The target was a bacterial fatty acid kinase subunit A-like middle domain-containing protein.

Target sequence: MRRYVLEFVLDTHNASLETIRNSLVEFGDCLQISRINQETAGDSESFKIQIQTEEPTAIFDICSEFGRIKSVKINENGG

Starting nanobody, numbered sequentially: EVQLVESGGGLVQAGGSLGLSCSASGLTSRIVFTGWYRQAPGKQREFVARIFRSGVTRYADTVKGRFTISRDNAKNTVYLQMNSLKPEDTAVYYCSSTTPQGGEYWGQGTLVTVSS

Predicted structure:
Amino acid sequence: MRRYVLEFVLDTHNASLETIRNSLVEFGDCLQISRINQETAGDSESFKIQIQTEEPTAIFDICSEFGRIKSVKINENGG
Amino acid sequence: EVQLVESGGGLVQAGGSLGLSCSASGLTSRIVFTGWYRQAPGKQREFVARIFRSGVTRYADTVKGRFTISRDNAKNTVYLQMNSLKPEDTAVYYCSSTTPQGGEYWGQGTLVTVSS
């Protein structure tokens, strides 16, 4: 199975960072989630997400339940 | 608000099969995933299976290949088909749904007893 390094932005409305993390951690390794500060209304938050995975489709399918996916970068894991 | 009702529990012989249902009502469009958990007497509740709204599934290692989680969107119902049942599967089975905000809704549970 090929491994990918995914990096993307997830625009959410009042989503729990911990729930997002717990949903993704079983589908990959090296999960990093950073909050991006935005000057937008109230409960809107954006997260920068990095993860290494053999199941990139599962990652995107899950994240679409939390919000809008933007700025996607996908690389094969090579040194 | 979401309300969950489990059904389908009962007594079954080892090696047998049983199907559980979890019917949801209320604002179900706000659910990220629904899962089944179980708790045997004197034990901690443990994860069994999960289905995300997208259709992605995950299973505990102890049930892989024997249990199948599925969903019927028209009925707002999540199912757990349990095959090749063992006495160790005896537990109260709960369904639970989680929102993007981390809120959790739980059913009352349904007892599954697997006899030798």
């Amino acid at each position: 199975m090929r491994r990918y390094v995914l990096e993307f932005v997830l625009d959410t409305h009042n989503a729990s960072l911990e729930t997002i993390r717990n949903s993704l951690v079983e589908f990959g390794d090296c999960l990093q989630i950073s909050r991006i500060n935005q000057e937008t209304a109230g409960d809107s938050e954006s997260f920068k997400i990095q993860i290494q995975t053999e199941e990139p489709t599962a990652i995107f399918d899950i994240c679409s339940e939390f919000g809008r996916i933007k700025s996607v970068k996908i690389n094969e894991n090579g040194g | 608000e979401v309300q969950l009702v489990e059904s389908g529990g009962g007594l079954v012989q080892a090696g047998g099969s049983l199907g559980l249902s979890c019917s949801a009502s209320g604002l179900t469009s706000r659910i990220v995933f629904t899962g089944w958990y179980r708790q045997a007497p004197g034990k901690q509740r443990e994860f069994v299976a999960r289905i995300f709204r997208s259709g992605v599934t995950r299973y505990a290692d102890t049930v892989k290949g024997r249990f199948t989680i599925s969903r019927d969107n028209a009925k707002n119902t999540v199912y757990l088909q349990m095959n090749s049942l063992k006495p160790e599967d005896t537990a109260v089975y709960y369904c639970s749904s989680t929102t993007p905000q981390g809120g959790e809704y739980w059913g009352q549970g349904t007892l599954v007893t697997v006899s030798s």

All structures and binding effects described here were computed, and none were measured.

## Round 1: R50P+P100G

Binder R50 formed a salt bridge with target E26, while P100 lay against target F66 and hydrogen-bonded to S16, backbone to backbone. The pair was predicted to be very harmful. No reliable binding mode emerged, possibly because a charge pair and a hydrophobic contact were removed together.

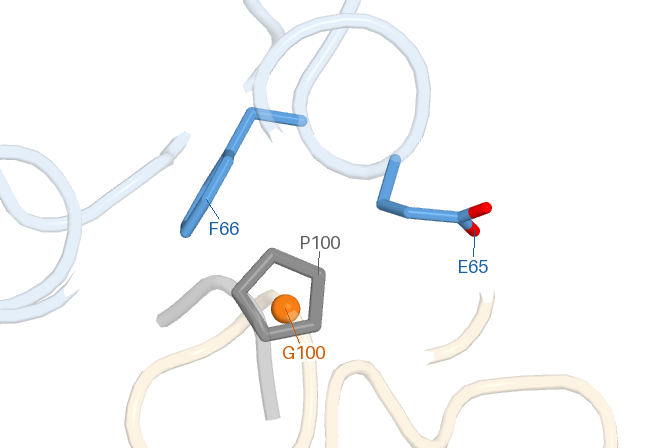
P100G laid onto the earlier design's pose near target E65 and F66, with the old side chain gray, the new one orange and target residues blue. Throughout, dashed lines are the polar contacts of just the one model drawn; the description keeps to bonds found in a majority of the models.

## Round 2: R53S+S54D

Binder R53 was salt-bridged to target E65, and S54 touched target D61. The variant came out far behind in the prediction, with its placement uncertain. Removing a positive charge and adding a negative one probably suited this acidic patch poorly.

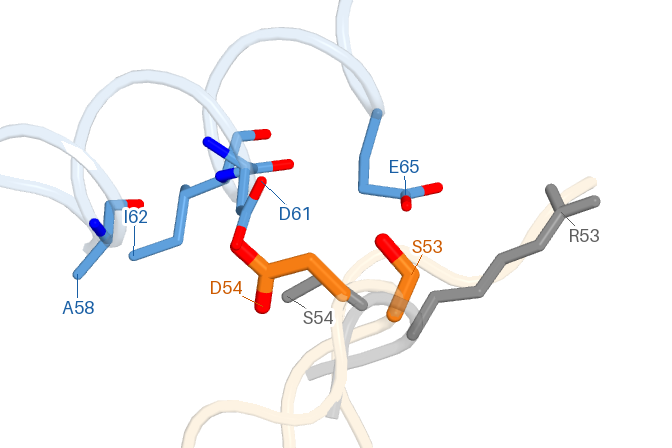
S54D and R53S laid onto the earlier design's pose, with target A58, D61, I62 and E65.

## Round 3: R53N+R58S+G102P

Besides R53's bridge to target E65, this round involved R58, resting on target E26 and F27, and G102, grazing target S16 and T19. The model made binding much less likely and gave no dependable pose. Lost charge or a stiffened CDR3 could have been responsible.

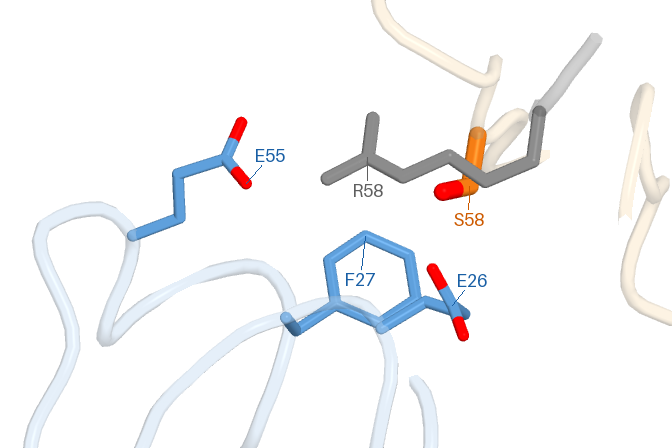
R58S with target E26, F27 and E55.

## Round 4: F52I+S54D+G102I

Binder F52 nestled against target S23, F27 and I62, S54 met D61, and G102 skimmed S16 and T19. This was expected to be a much weaker binder. It could not be placed reliably, and both the missing aromatic ring and an aspartate facing target D61 were plausible causes.

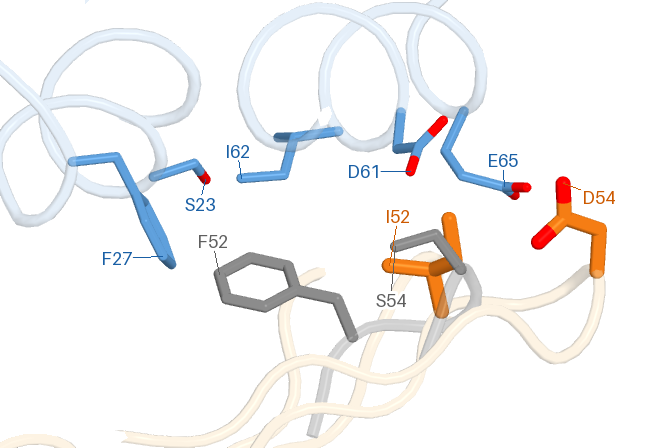
F52I and S54D with target S23, F27, D61, I62 and E65.

## Round 5: R53K+S54K

Binder R53 paired with target E65, beside S54's contact with target D61. The two lysines were predicted to be helpful, and the variant became the incumbent. K53 leaned on E65 without the salt bridge, while K54 kept the D61 contact and hydrogen-bonded to target S64. Extra positive charge may have suited the acidic helix, though neither mutation was tested alone.

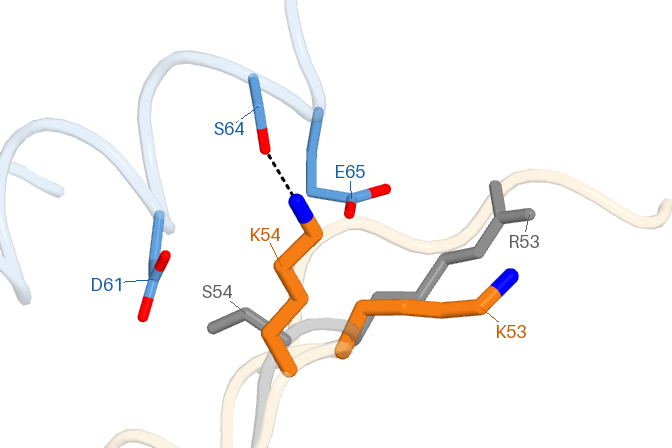
S54K and R53K with target D61, S64 and E65.

## Round 6: F52P+T57V+R58L

In the incumbent, F52 covered target S23, F27 and I62, T57 just reached F27, and R58 was salt-bridged to E26. The prediction put this combination far behind. No convincing complex formed, perhaps because proline removed the ring and distorted CDR2.

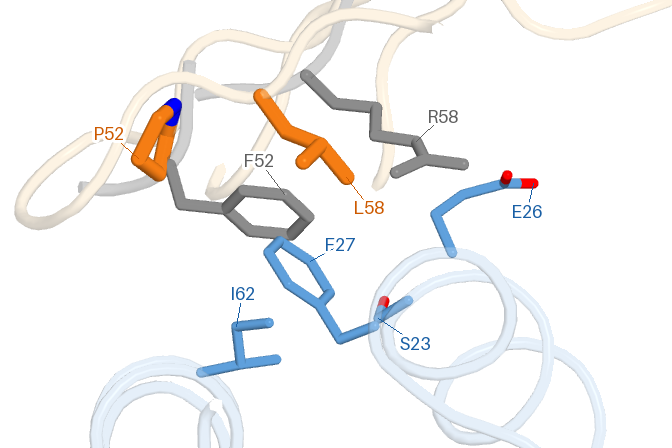
R58L and F52P with target S23, E26, F27 and I62.

## Round 7: V32T+R50L+F52S

Binder V32 touched target E65 and F66, R50 paired with E26, and F52 sat against S23, F27 and I62. Together the mutations were predicted to be severely damaging. The pose became uncertain, plausibly because two hydrophobic contacts turned polar while a salt bridge partner vanished.

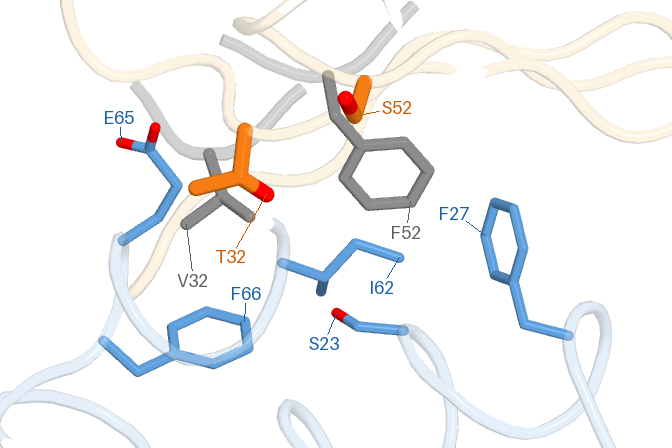
V32T and F52S with target S23, F27, I62, E65 and F66.

## Round 8: R50Q+R58P+G102L

Both binder arginines formed salt bridges with target E26, and G102 brushed target S16 and T19. By the model, the variant was far less likely to bind. It had no trustworthy pose, perhaps because E26 had lost both positive partners or because proline disturbed the strand.

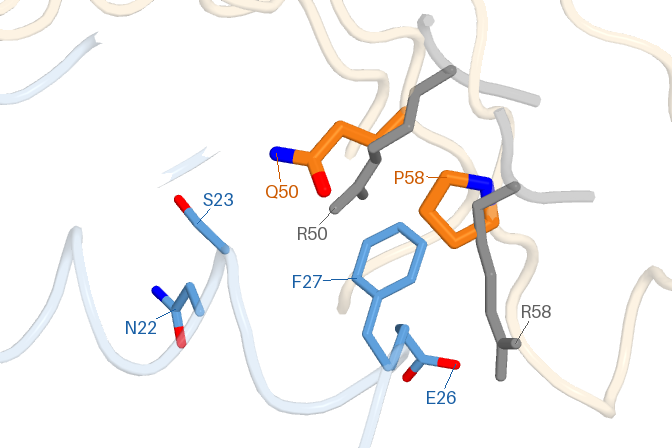
R58P and R50Q with target N22, S23, E26 and F27.

## Round 9: V32T+R58K

Binder V32 rested against target E65 and F66, and R58 paired with target E26. These conservative mutations were predicted to be very harmful, leaving the placement unresolved. Since lysine retained the charge, suspicion fell on threonine's hydroxyl beside F66, although the two effects were not separated.

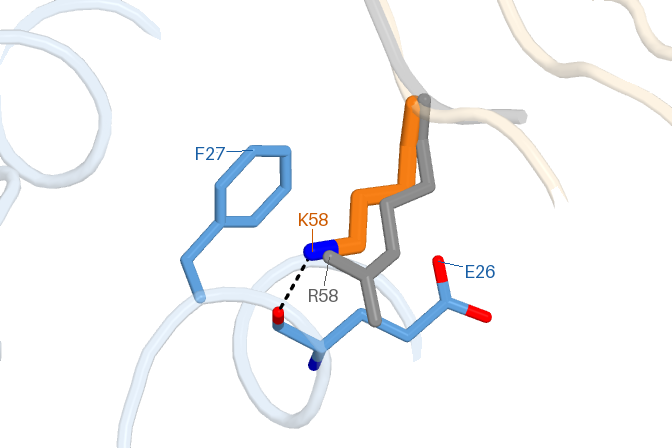
R58K with target E26 and F27.

## Round 10: K54S+P100L+Q101S

Binder K54 contacted target D61 and S64, P100 engaged S16 and F66, and Q101 touched N14. The variant came out ahead in the prediction and took over as incumbent.

L100 kept proline's contacts and added target A15, while S101 stayed on N14 and the restored S54 touched D61 without bonding to S64. Binder R30 gained hydrogen bonds to the backbone of target H13 and N14, and V56 reached I62, although V32 left E65. Leucine may have filled the space between A15 and F66 better. K54 was evidently dispensable in this combination.

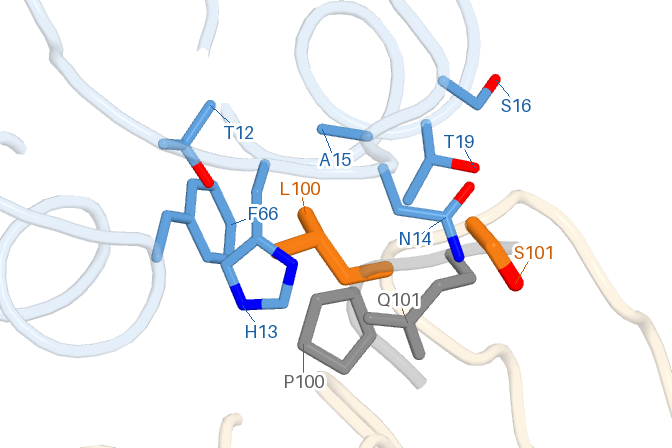
P100L and Q101S with target T12, H13, N14, A15, S16, T19 and F66.

## Round 11: T57I+R58S+S101E

Binder T57 had no consistent target contact, R58 lay on target F27 and bridged to E26 and E55, and S101 touched N14. The set was predicted to be advantageous and became the incumbent.

S58 hydrogen-bonded to E26, E101 stayed on N14, and I57 still had no lasting contact. Binder R50 added a hydrogen bond to the backbone of target N22. The contacts did not clearly explain the gain, but R58S being acceptable here suggested that round 3's trouble lay in its other mutations.

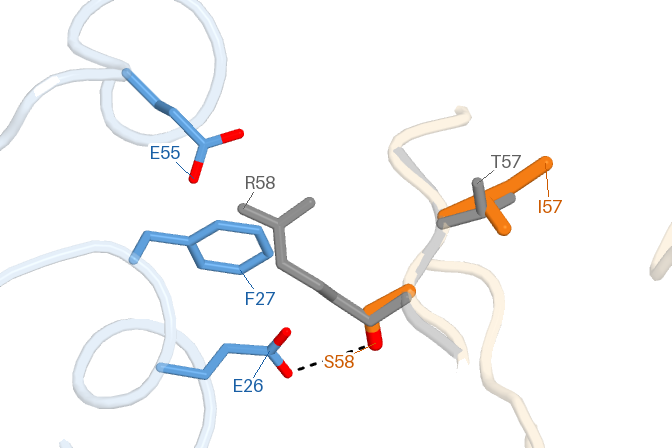
R58S and T57I with target E26, F27 and E55.

## Round 12: F52S+L100Y

Binder F52 pressed against target S23, F27 and I62, while L100 contacted A15, S16 and F66. A far weaker binder was expected from this pair. No pose was credible, and serine was probably too small and polar for the patch, though tyrosine might also have crowded its site.

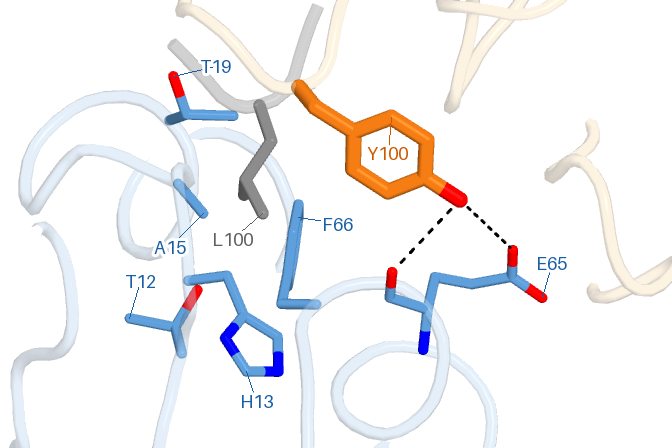
L100Y with target T12, H13, A15, T19, E65 and F66.

## Round 13: S54P+S58G+E101D

Binder S54 touched target D61, S58 hydrogen-bonded to E26, and E101 met N14. The changes were predicted to be highly damaging, with no clear binding mode. Proline and glycine may have altered CDR2's shape, and glycine also removed the hydroxyl available to E26.

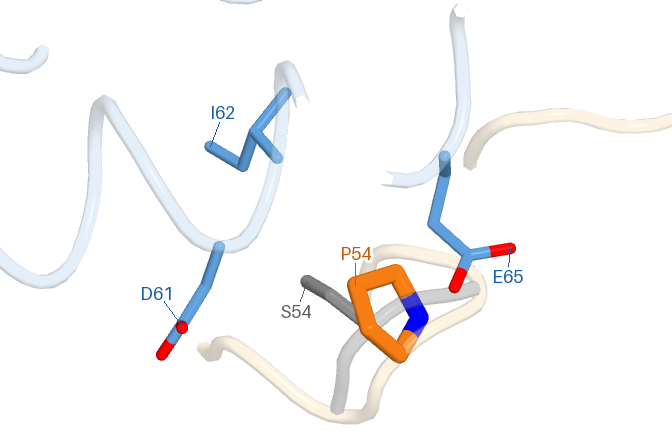
S54P with target D61, I62 and E65.

## Round 14: R30P+F33A

Binder R30 hydrogen-bonded to the backbone of target H13 and N14, while F33 only grazed N22 and S23. The variant fell far behind in the prediction. Neither replacement held a target contact, and R50 lost its bond to N22, although G102 gained a backbone hydrogen bond to target T19. Losing R30's bonds probably mattered, and F33 may have supported the neighboring loops.

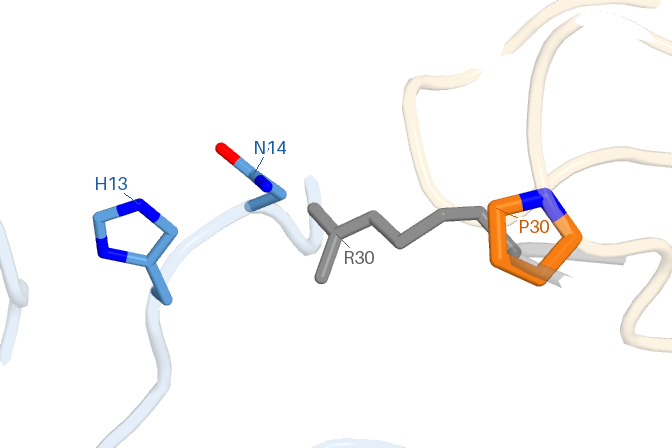
R30P with target H13 and N14.

## Round 15: F52W+T99V

Binder F52 lay against target S23, F27 and I62, and T99 lightly touched T19. Binding became much less likely, by the model.

W52 kept those contacts and added target E26. V99, L100 and G102 made backbone hydrogen bonds to T19, and L100 reached N14. However, R30's bonds to H13 and N14 disappeared, as did R50's to N22. Either mutation may have shifted the binder, trading those bonds for less useful contacts.

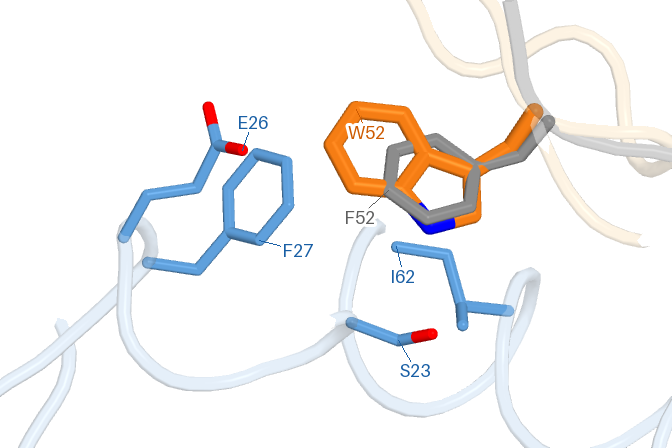
F52W with target S23, E26, F27 and I62.

## Round 16: F33Y+S58R+L100R

Binder F33 skimmed target N22 and S23, S58 bonded to E26, and L100 contacted A15, S16 and F66. This combination was predicted to be harmful.

Y33 remained peripheral, and R58 regained target F27 and the salt bridges to E26 and E55. R100 kept S16 and F66 and hydrogen-bonded to the backbone of H13, N14 and F66, but lost A15. R30's bonds to H13 and N14 vanished, along with R50's to N22, so R100 may have displaced R30 rather than adding to it.

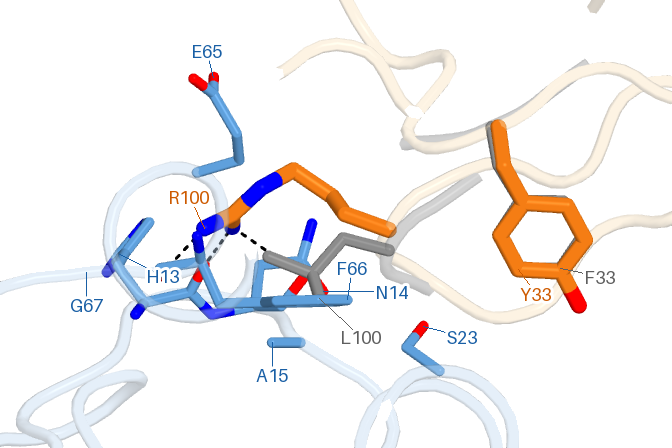
L100R and F33Y with target H13, N14, A15, S23, E65, F66 and G67.

## What the predictions favor

The best design came from round 11 and carried R53K+T57I+R58S+P100L+Q101E. It came out far ahead of the start in the prediction, with a confidently modelled interface.

Final sequence: EVQLVESGGGLVQAGGSLGLSCSASGLTSRIVFTGWYRQAPGKQREFVARIFKSGVISYADTVKGRFTISRDNAKNTVYLQMNSLKPEDTAVYYCSSTTLEGGEYWGQGTLVTVSS

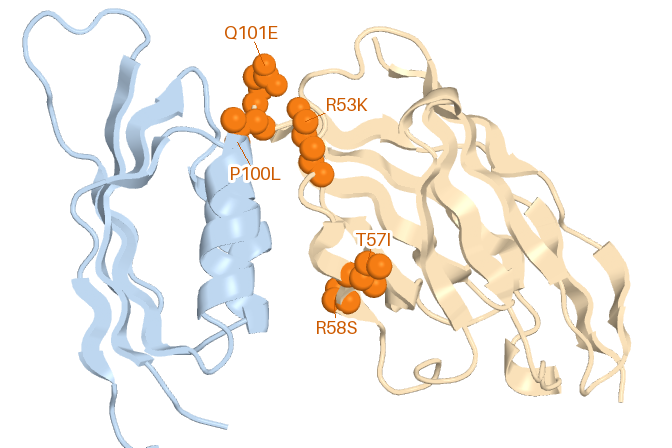
The final complex, with the target pale blue, the binder pale orange and side chains that differ from the start as orange spheres.

The predictions favored hydrophobic side chains against the target's helices: binder F52 on S23, F27 and I62, V56 on F27, A58 and I62, and V32 and L100 on F66. Around these, they favored R50 pairing with target E26, a positive residue at 53 beside E65, and R30 bonding to the backbone of H13 and N14. Serine sufficed at binder positions 54 and 58, and 101 accepted several polar residues next to target N14.

Because mutations always came in groups, the cautions are tentative. The predictions argued against replacing binder F52 or R50, making 32 polar, putting aspartate at 54, substituting G102, introducing proline into CDR2, or adding contacts at the expense of R30's hydrogen bonds.